The binder covered a surface of the Desulfovibrionaceae methylated-DNA-protein-cysteine methyltransferase that ran from a basic N-terminal helix, across a leucine-rich patch, to loops bearing tryptophan and histidine. All structures and effects on binding described here came from computation, not experiment.

Target sequence: MPRFRSLKTQLRALLASAEWEKHLDDIVALPGKGAVGPLLSFLLLGGEAKWRAVVALGRVVARIADANMEDARIIMRRLMWHMNEESGNIGWGIPEAFGEILACHPRLADEYHRILVSYVRETGKDDNYCDHAPLRRGVYWAIGRLAQERPHLPGFVETAVPALLAGLADCDLPARGTAAWSLGVLAAPGALPALRELRTCDAPVEHFERGRVLLCTVGELAQCAAQRIETQCLPPTGNATPDADAKGTAA

Starting 68-residue minibinder: MELSERERKELEREELRKKIVELQKKEEAASPSPEGYKAFLKSLTPEQREIRRKFPWLFGPEDDEDED

Predicted starting complex, target first:
């Protein structure tokens, strides 16, 4: 009886359902590590299938870590291997899953958040910087996702913000949009000048937030990030009066 | 149009991704029956066999027995 193929078919159907979020509890309840392989295989599908698998992987690996932390570390090393092998590396969706896992599990976040940020830090020769743009898009998203849940990880903001600022000038236009989103999550006011310059960029970006896949532009993500920072970090500038042009024209 | 080395590598990875996804679809369509799955395995081209060998975590095992 084909265990892998039967489970893969079952997981595909559960995640394709309109009620997929309800099915996450069933997927997490599956014993052992059997769901990890099939979920990783869905990452290459892109779109909703990829993103729902990312969410499921976060929950499943967190459950595995709760039961046996070393089993989860083995999975994390597998993800890192997929990030670092340039020839034959097809790690689409891997950094997104990496970030979701850290968001779901505090001890994994403690151990691996520096590695996550390292994929977008250019520090010189022999750095860990990822040269494959689709993976960098995923890393920028993963940093923002992690920041939503665990903004106070030691050294995280201090290393992530400069890397994300550099990401606003990434040669890959969609990566600029995901870096912009994440700077908004981190509320980094130093990003405001660059975010405002990006507002006119029409390049499309696939974004995932609140369980939904959204087709945005880089400019839209940059504008939303700038507004988020202005609201959270800058005081209101004064006592603007209502526009009086309708009343003032009686003269 | 001339492509940079980085752009060529990205196109090659995207072409590989498409081949992998197509092979995954064929595997899934064959999976409901052991007979269909054995026929699927026999139908693999040398390129498809190499894809399954390089990325074994993306496909089912060649032997259809319980792994545990």
């Amino acid at each position: 009886m084909p265990r892998f193929r039967s489970l893969k078919t079952q997981l595909r159907a559960l995640l394709a359902s309109a009620e997929w979020e309800k099915h996450l509890d069933d997927i997490v309840a599956l014993p052992g590590k059997g769901a990890v392989g099939p979920l990783l295989s869905f990452l290459l599908l892109g779109g909703e299938a990829k993103w729902r698998a990312v969410v499921a992987l976060g929950r499943v690996v967190a459950r595995i870590a709760d039961a046996n932390m070393e089993d989860a570390r083995i999975i994390m090393r597998r993800l890192m291997w997929h990030m670092n092998e340039e020839s034959g590396n097809i790690g689409w969706g891997i950094p997104e899953a990496f970030g979701e896992i850290l968001a779901c599990h505090p001890r994994l976040a403690d151990e691996y958040h520096r590695i996550l940020v390292s994929y977008v830090r250019e520090t010189g020769k022999d750095d860990n910087y990822c040269d494959h743009a689709p993976l960098r898009r995923g890393v920028y998203w993963a940093i923002g996702r992690l920041a939503q849940e665990r903004p106070h990880l030691p050294g995280f903001v201090e290393t992530a913000v400069p890397a994300l600022l550099a990401g606003l000038a990434d040669c890959d236009l969609p990566a600029r949009g995901t870096a912009a989103w994440s700077l908004g999550v981190l509320a980094a006011p130093g990003a405001l000048p660059a975010l405002r310059e990006l507002r006119t960029c029409d390049a499309p970006v696939e974004h995932f937030e609140r369980g939904r896949v959204l087709l945005c532009t880089v400019g839209e993500l940059a504008q939303c990030a700038a507004q988020r920072i202005e609201t959270q970090c800058l005081p209101p500038t004064g006592n603007a009066t209502p526009d009086a042009d309708a009343k003032g024209t009686a003269a | 149009m001339e492509l940079s080395e980085r752009e060529r590598k990205e196109l090659e990875r995207e072409e590989l991704r498409k081949k992998i996804v197509e092979l995954q679809k064929k595997e899934e369509a064959a999976s409901p029956s052991p007979e269909g799955y054995k026929a699927f395995l026999k139908s693999l081209t040398p390129e498809q066999r190499e894809i399954r060998r390089k990325f074994p975590w993306l496909f089912g095992p060649e032997d259809d027995e319980d792994e545990d």

The binder's first helix supplied most of the starting interface. Its Glu27 and Glu28 paired with target Lys8 and Arg12, its Ile20 and Val21 lay against target Leu44, and its Arg13 and Arg17 reached target Trp92. Below, residues belong to the binder unless assigned to the target.

Given Leu58Lys + Asp68Ile, the first variant was expected to fall short of the starting design in binding. Leu58 had rested against target Ser41 and Leu44, while Asp68 only grazed the target. The variant could not be placed reliably, but a charge at this partly nonpolar site was a plausible cause.

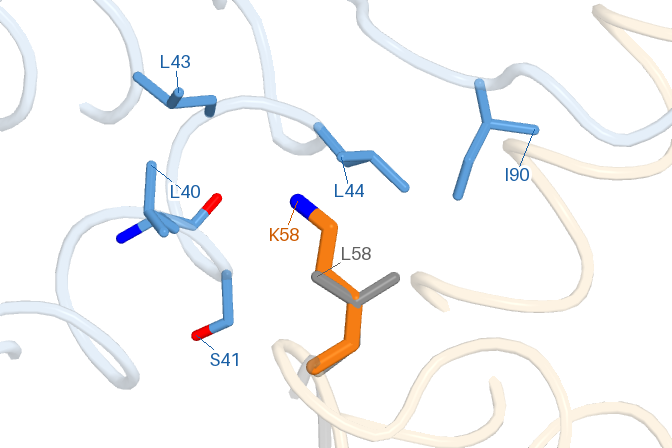
Leu58Lys overlaid on the earlier pose near target Leu40, Ser41, Leu44 and Ile90, with the old side chain gray, the new orange and target residues blue. The close-ups each come from a single predicted structure, whose polar contacts are dashed; some don't hold up in repeat predictions, and the text doesn't count them.

Predicted affinity following Gln48Glu turned out far higher. Neither residue at this third-helix position made steady target contact. Elsewhere, the Leu58 backbone gained a hydrogen bond to target Lys8, while Asp64 lost its salt bridge to target Arg5. These changes did not readily explain so large a gain, although added negative charge may have suited the basic surface. This variant became the running best.

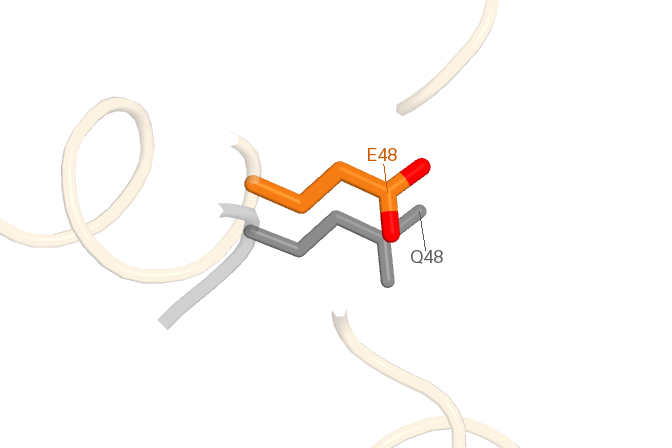
Gln48Glu, with no target residue near enough to draw.

Glu28Ser + Gly60Met + Glu65Asp made modelled binding much weaker. Met60 settled against target Phe4, Arg5 and Lys8, but the salt bridges from Glu28 to target Arg12 and from Glu65 to target Arg3 disappeared. The binder also shifted, losing hydrogen bonds from Arg17 and Leu58. No single mutation could be blamed.

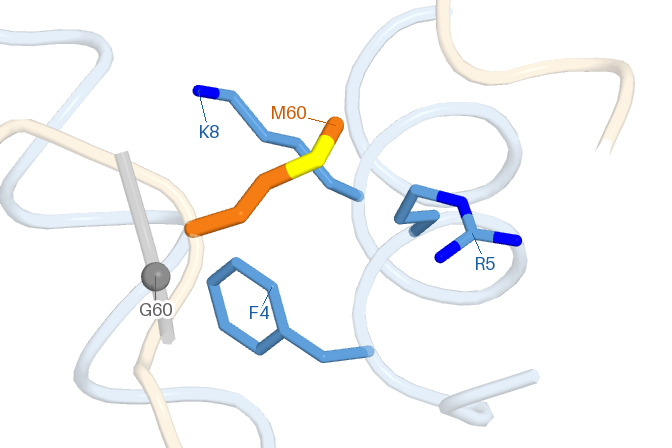
Gly60Met beside target Phe4, Arg5 and Lys8.

Glu10Arg + Glu28Ala was computed to be roughly affinity-neutral. Position 10 exchanged a hydrogen bond to the target Ala133 backbone for packing against target His132, and Ala28 gave up the salt bridge. New links, including Arg6 to target Asp131 and Gln24 to target Lys8, may have compensated.

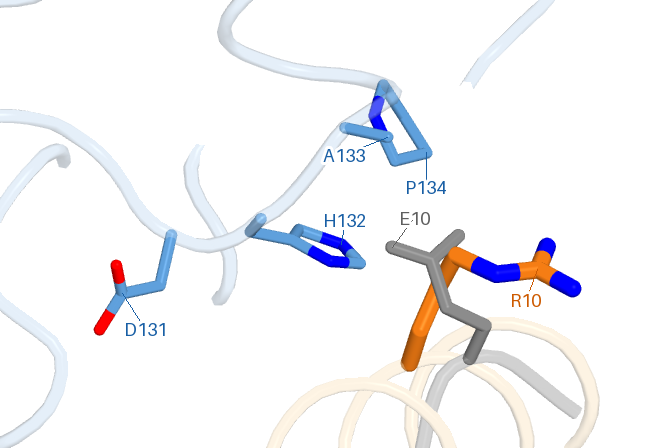
Glu10Arg beside target Asp131, His132, Ala133 and Pro134.

Predicted binding strength for Tyr37Leu + Trp57Arg + Leu58Pro seemed far lower than for the running best. Tyr37 had contacted target Arg5, Trp57 target Leu40 and His82, and Leu58 target Ser41 and Leu44. No dependable arrangement emerged, so the loss of this packing remained an inferred cause.

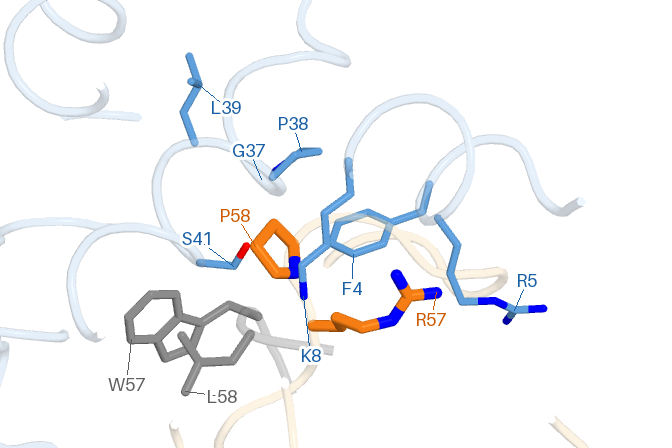
Trp57Arg and Leu58Pro overlaid on the earlier pose near target Phe4, Arg5, Lys8 and Ser41.

With Glu10Arg alone, the variant was expected to bind less well than the running best. Arg10 again traded the hydrogen bond for contact with target His132, and the Arg6 and Gln24 links reappeared. Those links were therefore insufficient, and Glu28Ala had apparently offset the cost earlier.

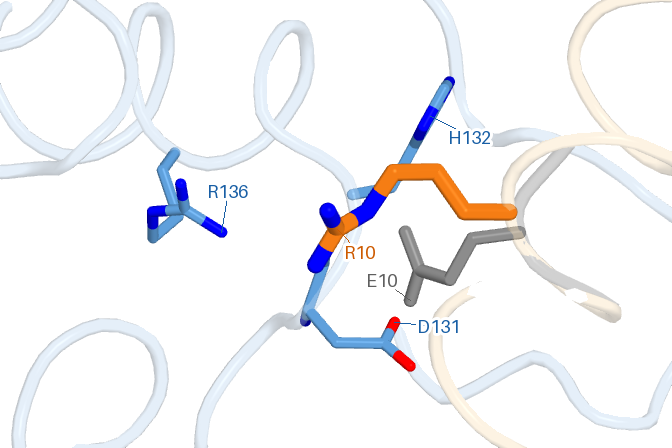
Glu10Arg near target Asp131, His132 and Arg136, with the old binder overlaid on the new pose.

Computed affinity following Glu10Ala + Glu65Phe + Asp66Gly was essentially unchanged. Ala10 lost the hydrogen bond, Phe65 exchanged polar bonds to target Arg3 for contact with target Pro2, and Gly66 left that proline. The original contacts seemed replaceable, perhaps helped by a new salt bridge from Arg6 to target Asp131.

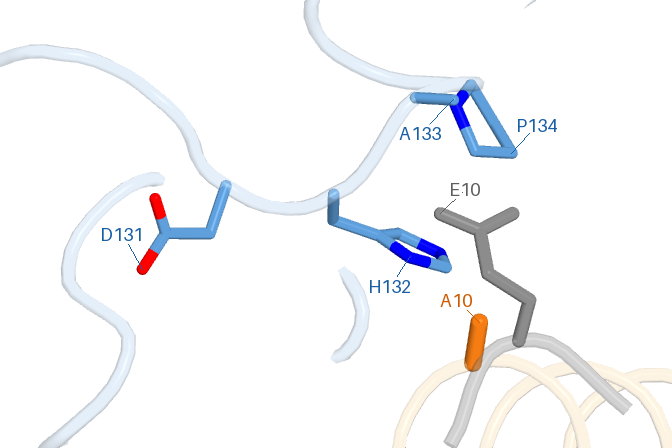
Glu10Ala beside target Asp131, His132, Ala133 and Pro134.

Glu10Arg + Gln24Met made little difference to predicted binding. Arg10 hydrogen-bonded to the target Asp131 backbone, while Met24 replaced a hydrogen bond to the target Ser41 backbone with packing against target Ser41 and Leu45. Since Glu10Arg alone had been unfavorable, methionine appeared to compensate, plausibly by suiting the leucine patch.

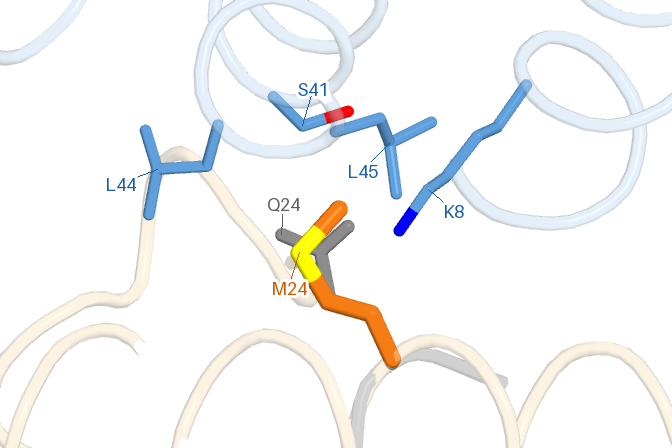
Gln24Met beside target Lys8, Ser41, Leu44 and Leu45.

Arg13Gln + Arg17Asp was modelled as an affinity-reducing change. Arg13 had formed a salt bridge with target Glu85 and a hydrogen bond to target His132, and Arg17 had bonded to the target Leu44 backbone. Both shorter replacements contacted target Trp92 but lost those bonds, suggesting that arginine's reach and charge mattered.

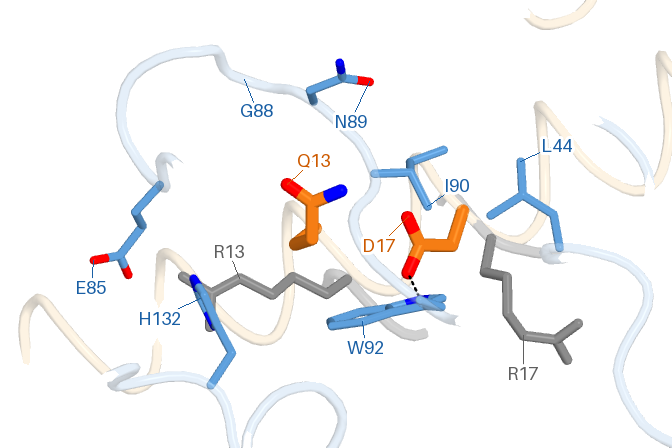
Arg13Gln and Arg17Asp among target Leu44, Glu85, Ile90, Trp92 and His132.

Computed binding strength for Lys54Ser + Asp64Val + Asp68Val seemed level with the running best. Positions 54 and 68 had no lasting target contact before or after. Val64 lost hydrogen bonds to the backbone of target Arg3 and Phe4, suggesting that this part of the acidic tail contributed little.

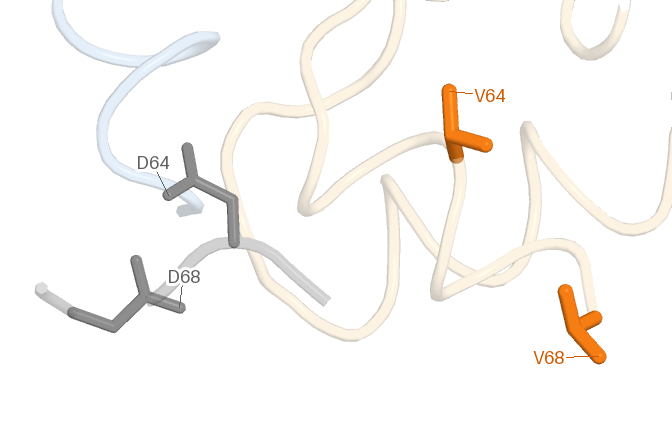
Asp64Val and Asp68Val, with the old binder overlaid on the new pose and no target residue near enough to draw.

Given Glu28Tyr + Tyr37Phe, the variant was expected to roughly equal the running best in binding. Tyr28 lay against target Thr9 and Arg12, possibly making up for the lost salt bridge. Phe37 kept the contact with target Arg5, which evidently did not require a hydroxyl.

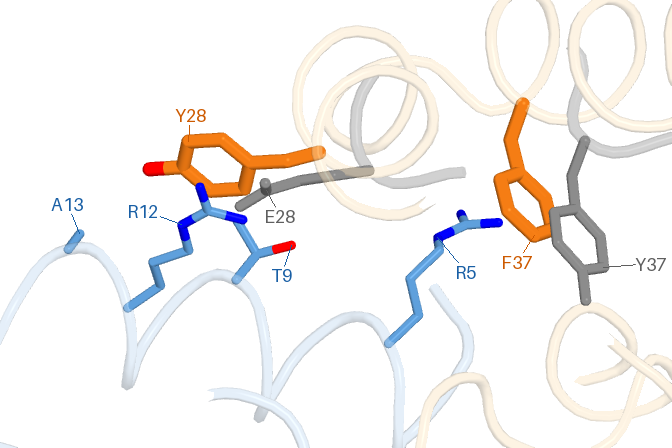
Glu28Tyr and Tyr37Phe near target Arg5, Thr9 and Arg12.

Predicted affinity following Gln24Met + Ser31Thr + Pro61Asp turned out higher. Met24 again nestled against target Ser41 and Leu45. Thr31, like the serine, only brushed the target, and Asp61 lost proline's faint contact with target Arg5. The earlier result with Met24 made it a likely contributor, but the three were not separated here. All joined Gln48Glu in the running best.

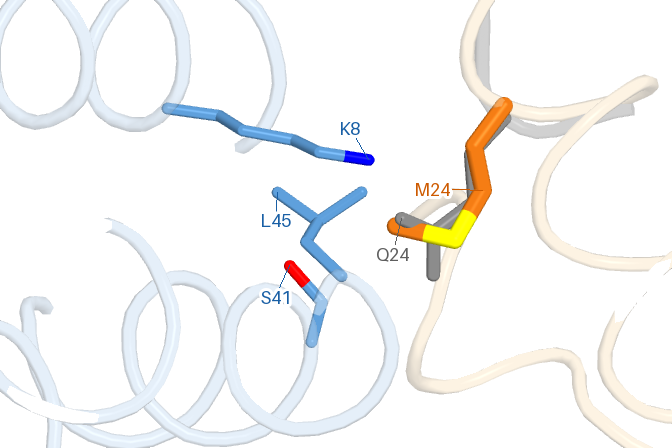
Gln24Met beside target Lys8, Ser41 and Leu45.

Arg13Lys + Leu58Thr + Gly60Arg made modelled binding weaker. Lys13 paired with target Glu85 but lost the hydrogen bond to target His132, and the smaller Thr58 no longer reached target Leu44. Either loss may have outweighed the new packing, including that of Arg60 against target Phe4.

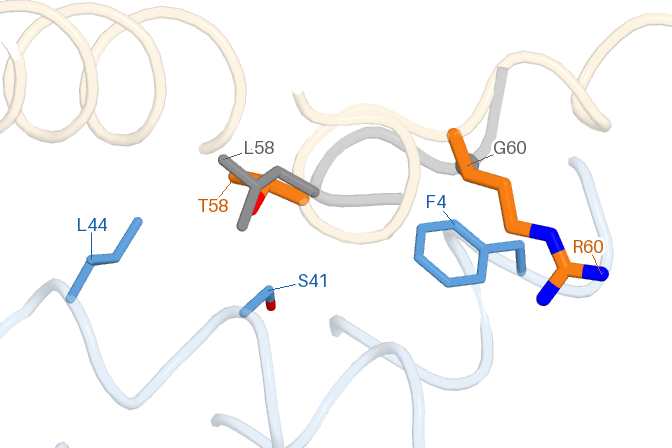
Leu58Thr and Gly60Arg near target Phe4, Ser41 and Leu44.

Glu27Gln + Glu28Asp was predicted to enhance affinity. Gln27 gave up the salt bridge to target Lys8 and lay against target Arg5, as Thr31 now did. Asp28 bridged both target Lys8 and Arg12, whereas glutamate had engaged only the latter. The shorter acid may have fitted better between them, although the mutations were tested only together. Both were carried forward.

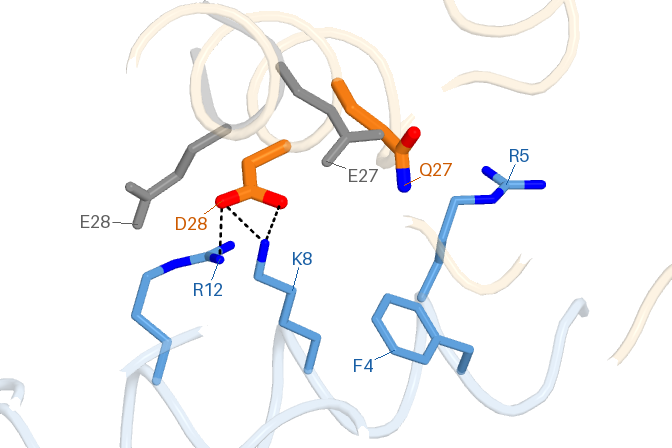
Glu27Gln and Glu28Asp beside target Phe4, Arg5, Lys8 and Arg12.

Computed binding strength for Arg13Val + Phe59Leu seemed lower than for the running best. Val13 touched target Trp92 and His132 but could not hydrogen-bond to the histidine. Position 59 merely skimmed target Phe4 in both designs, making the lost arginine the likelier cause.

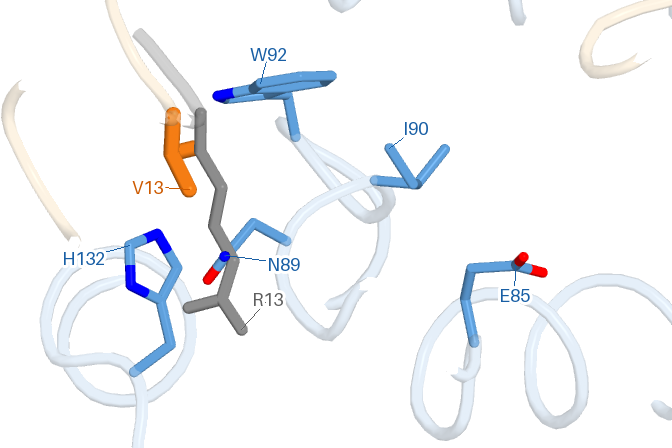
Arg13Val among target Glu85, Ile90, Trp92 and His132.

The best design overall carried Gln24Met + Glu27Gln + Glu28Asp + Ser31Thr + Gln48Glu + Pro61Asp. It was predicted to bind far better than the start, with a confidently modelled interface.

Final sequence: MELSERERKELEREELRKKIVELMKKQDAATPSPEGYKAFLKSLTPEEREIRRKFPWLFGDEDDEDED

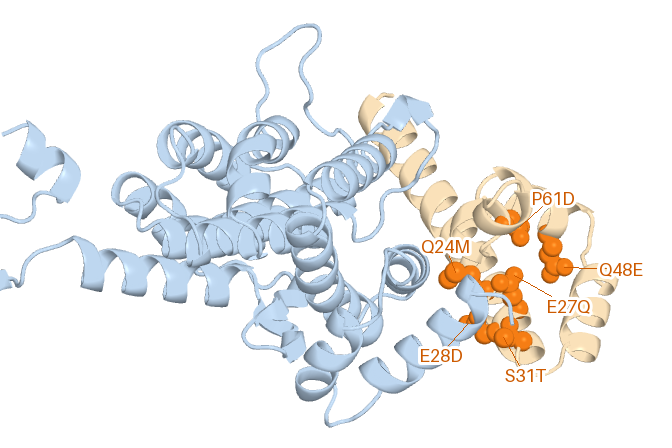
The final complex, with the target pale blue, the binder pale orange and side chains differing from the start as orange spheres.

Overall, the predictions favored a nonpolar center of Ile20, Val21, Met24 and Leu58 over target Ser41, Leu44 and Leu45, with Trp57 against target His82. On one side, they favored long hydrogen-bond donors, Arg13 and Arg17, reaching target His132 and the target Leu44 backbone. On the other, they favored Asp28 between target Lys8 and Arg12, together with Gln27 and an aromatic residue 37 against target Arg5, although an acid at 28 was not indispensable. Glutamate at 48 gave a large predicted gain without direct contact. The changes to avoid were arginine at 10 on its own and replacements of Arg13 or Leu58, which fared worse each time, though always alongside other mutations.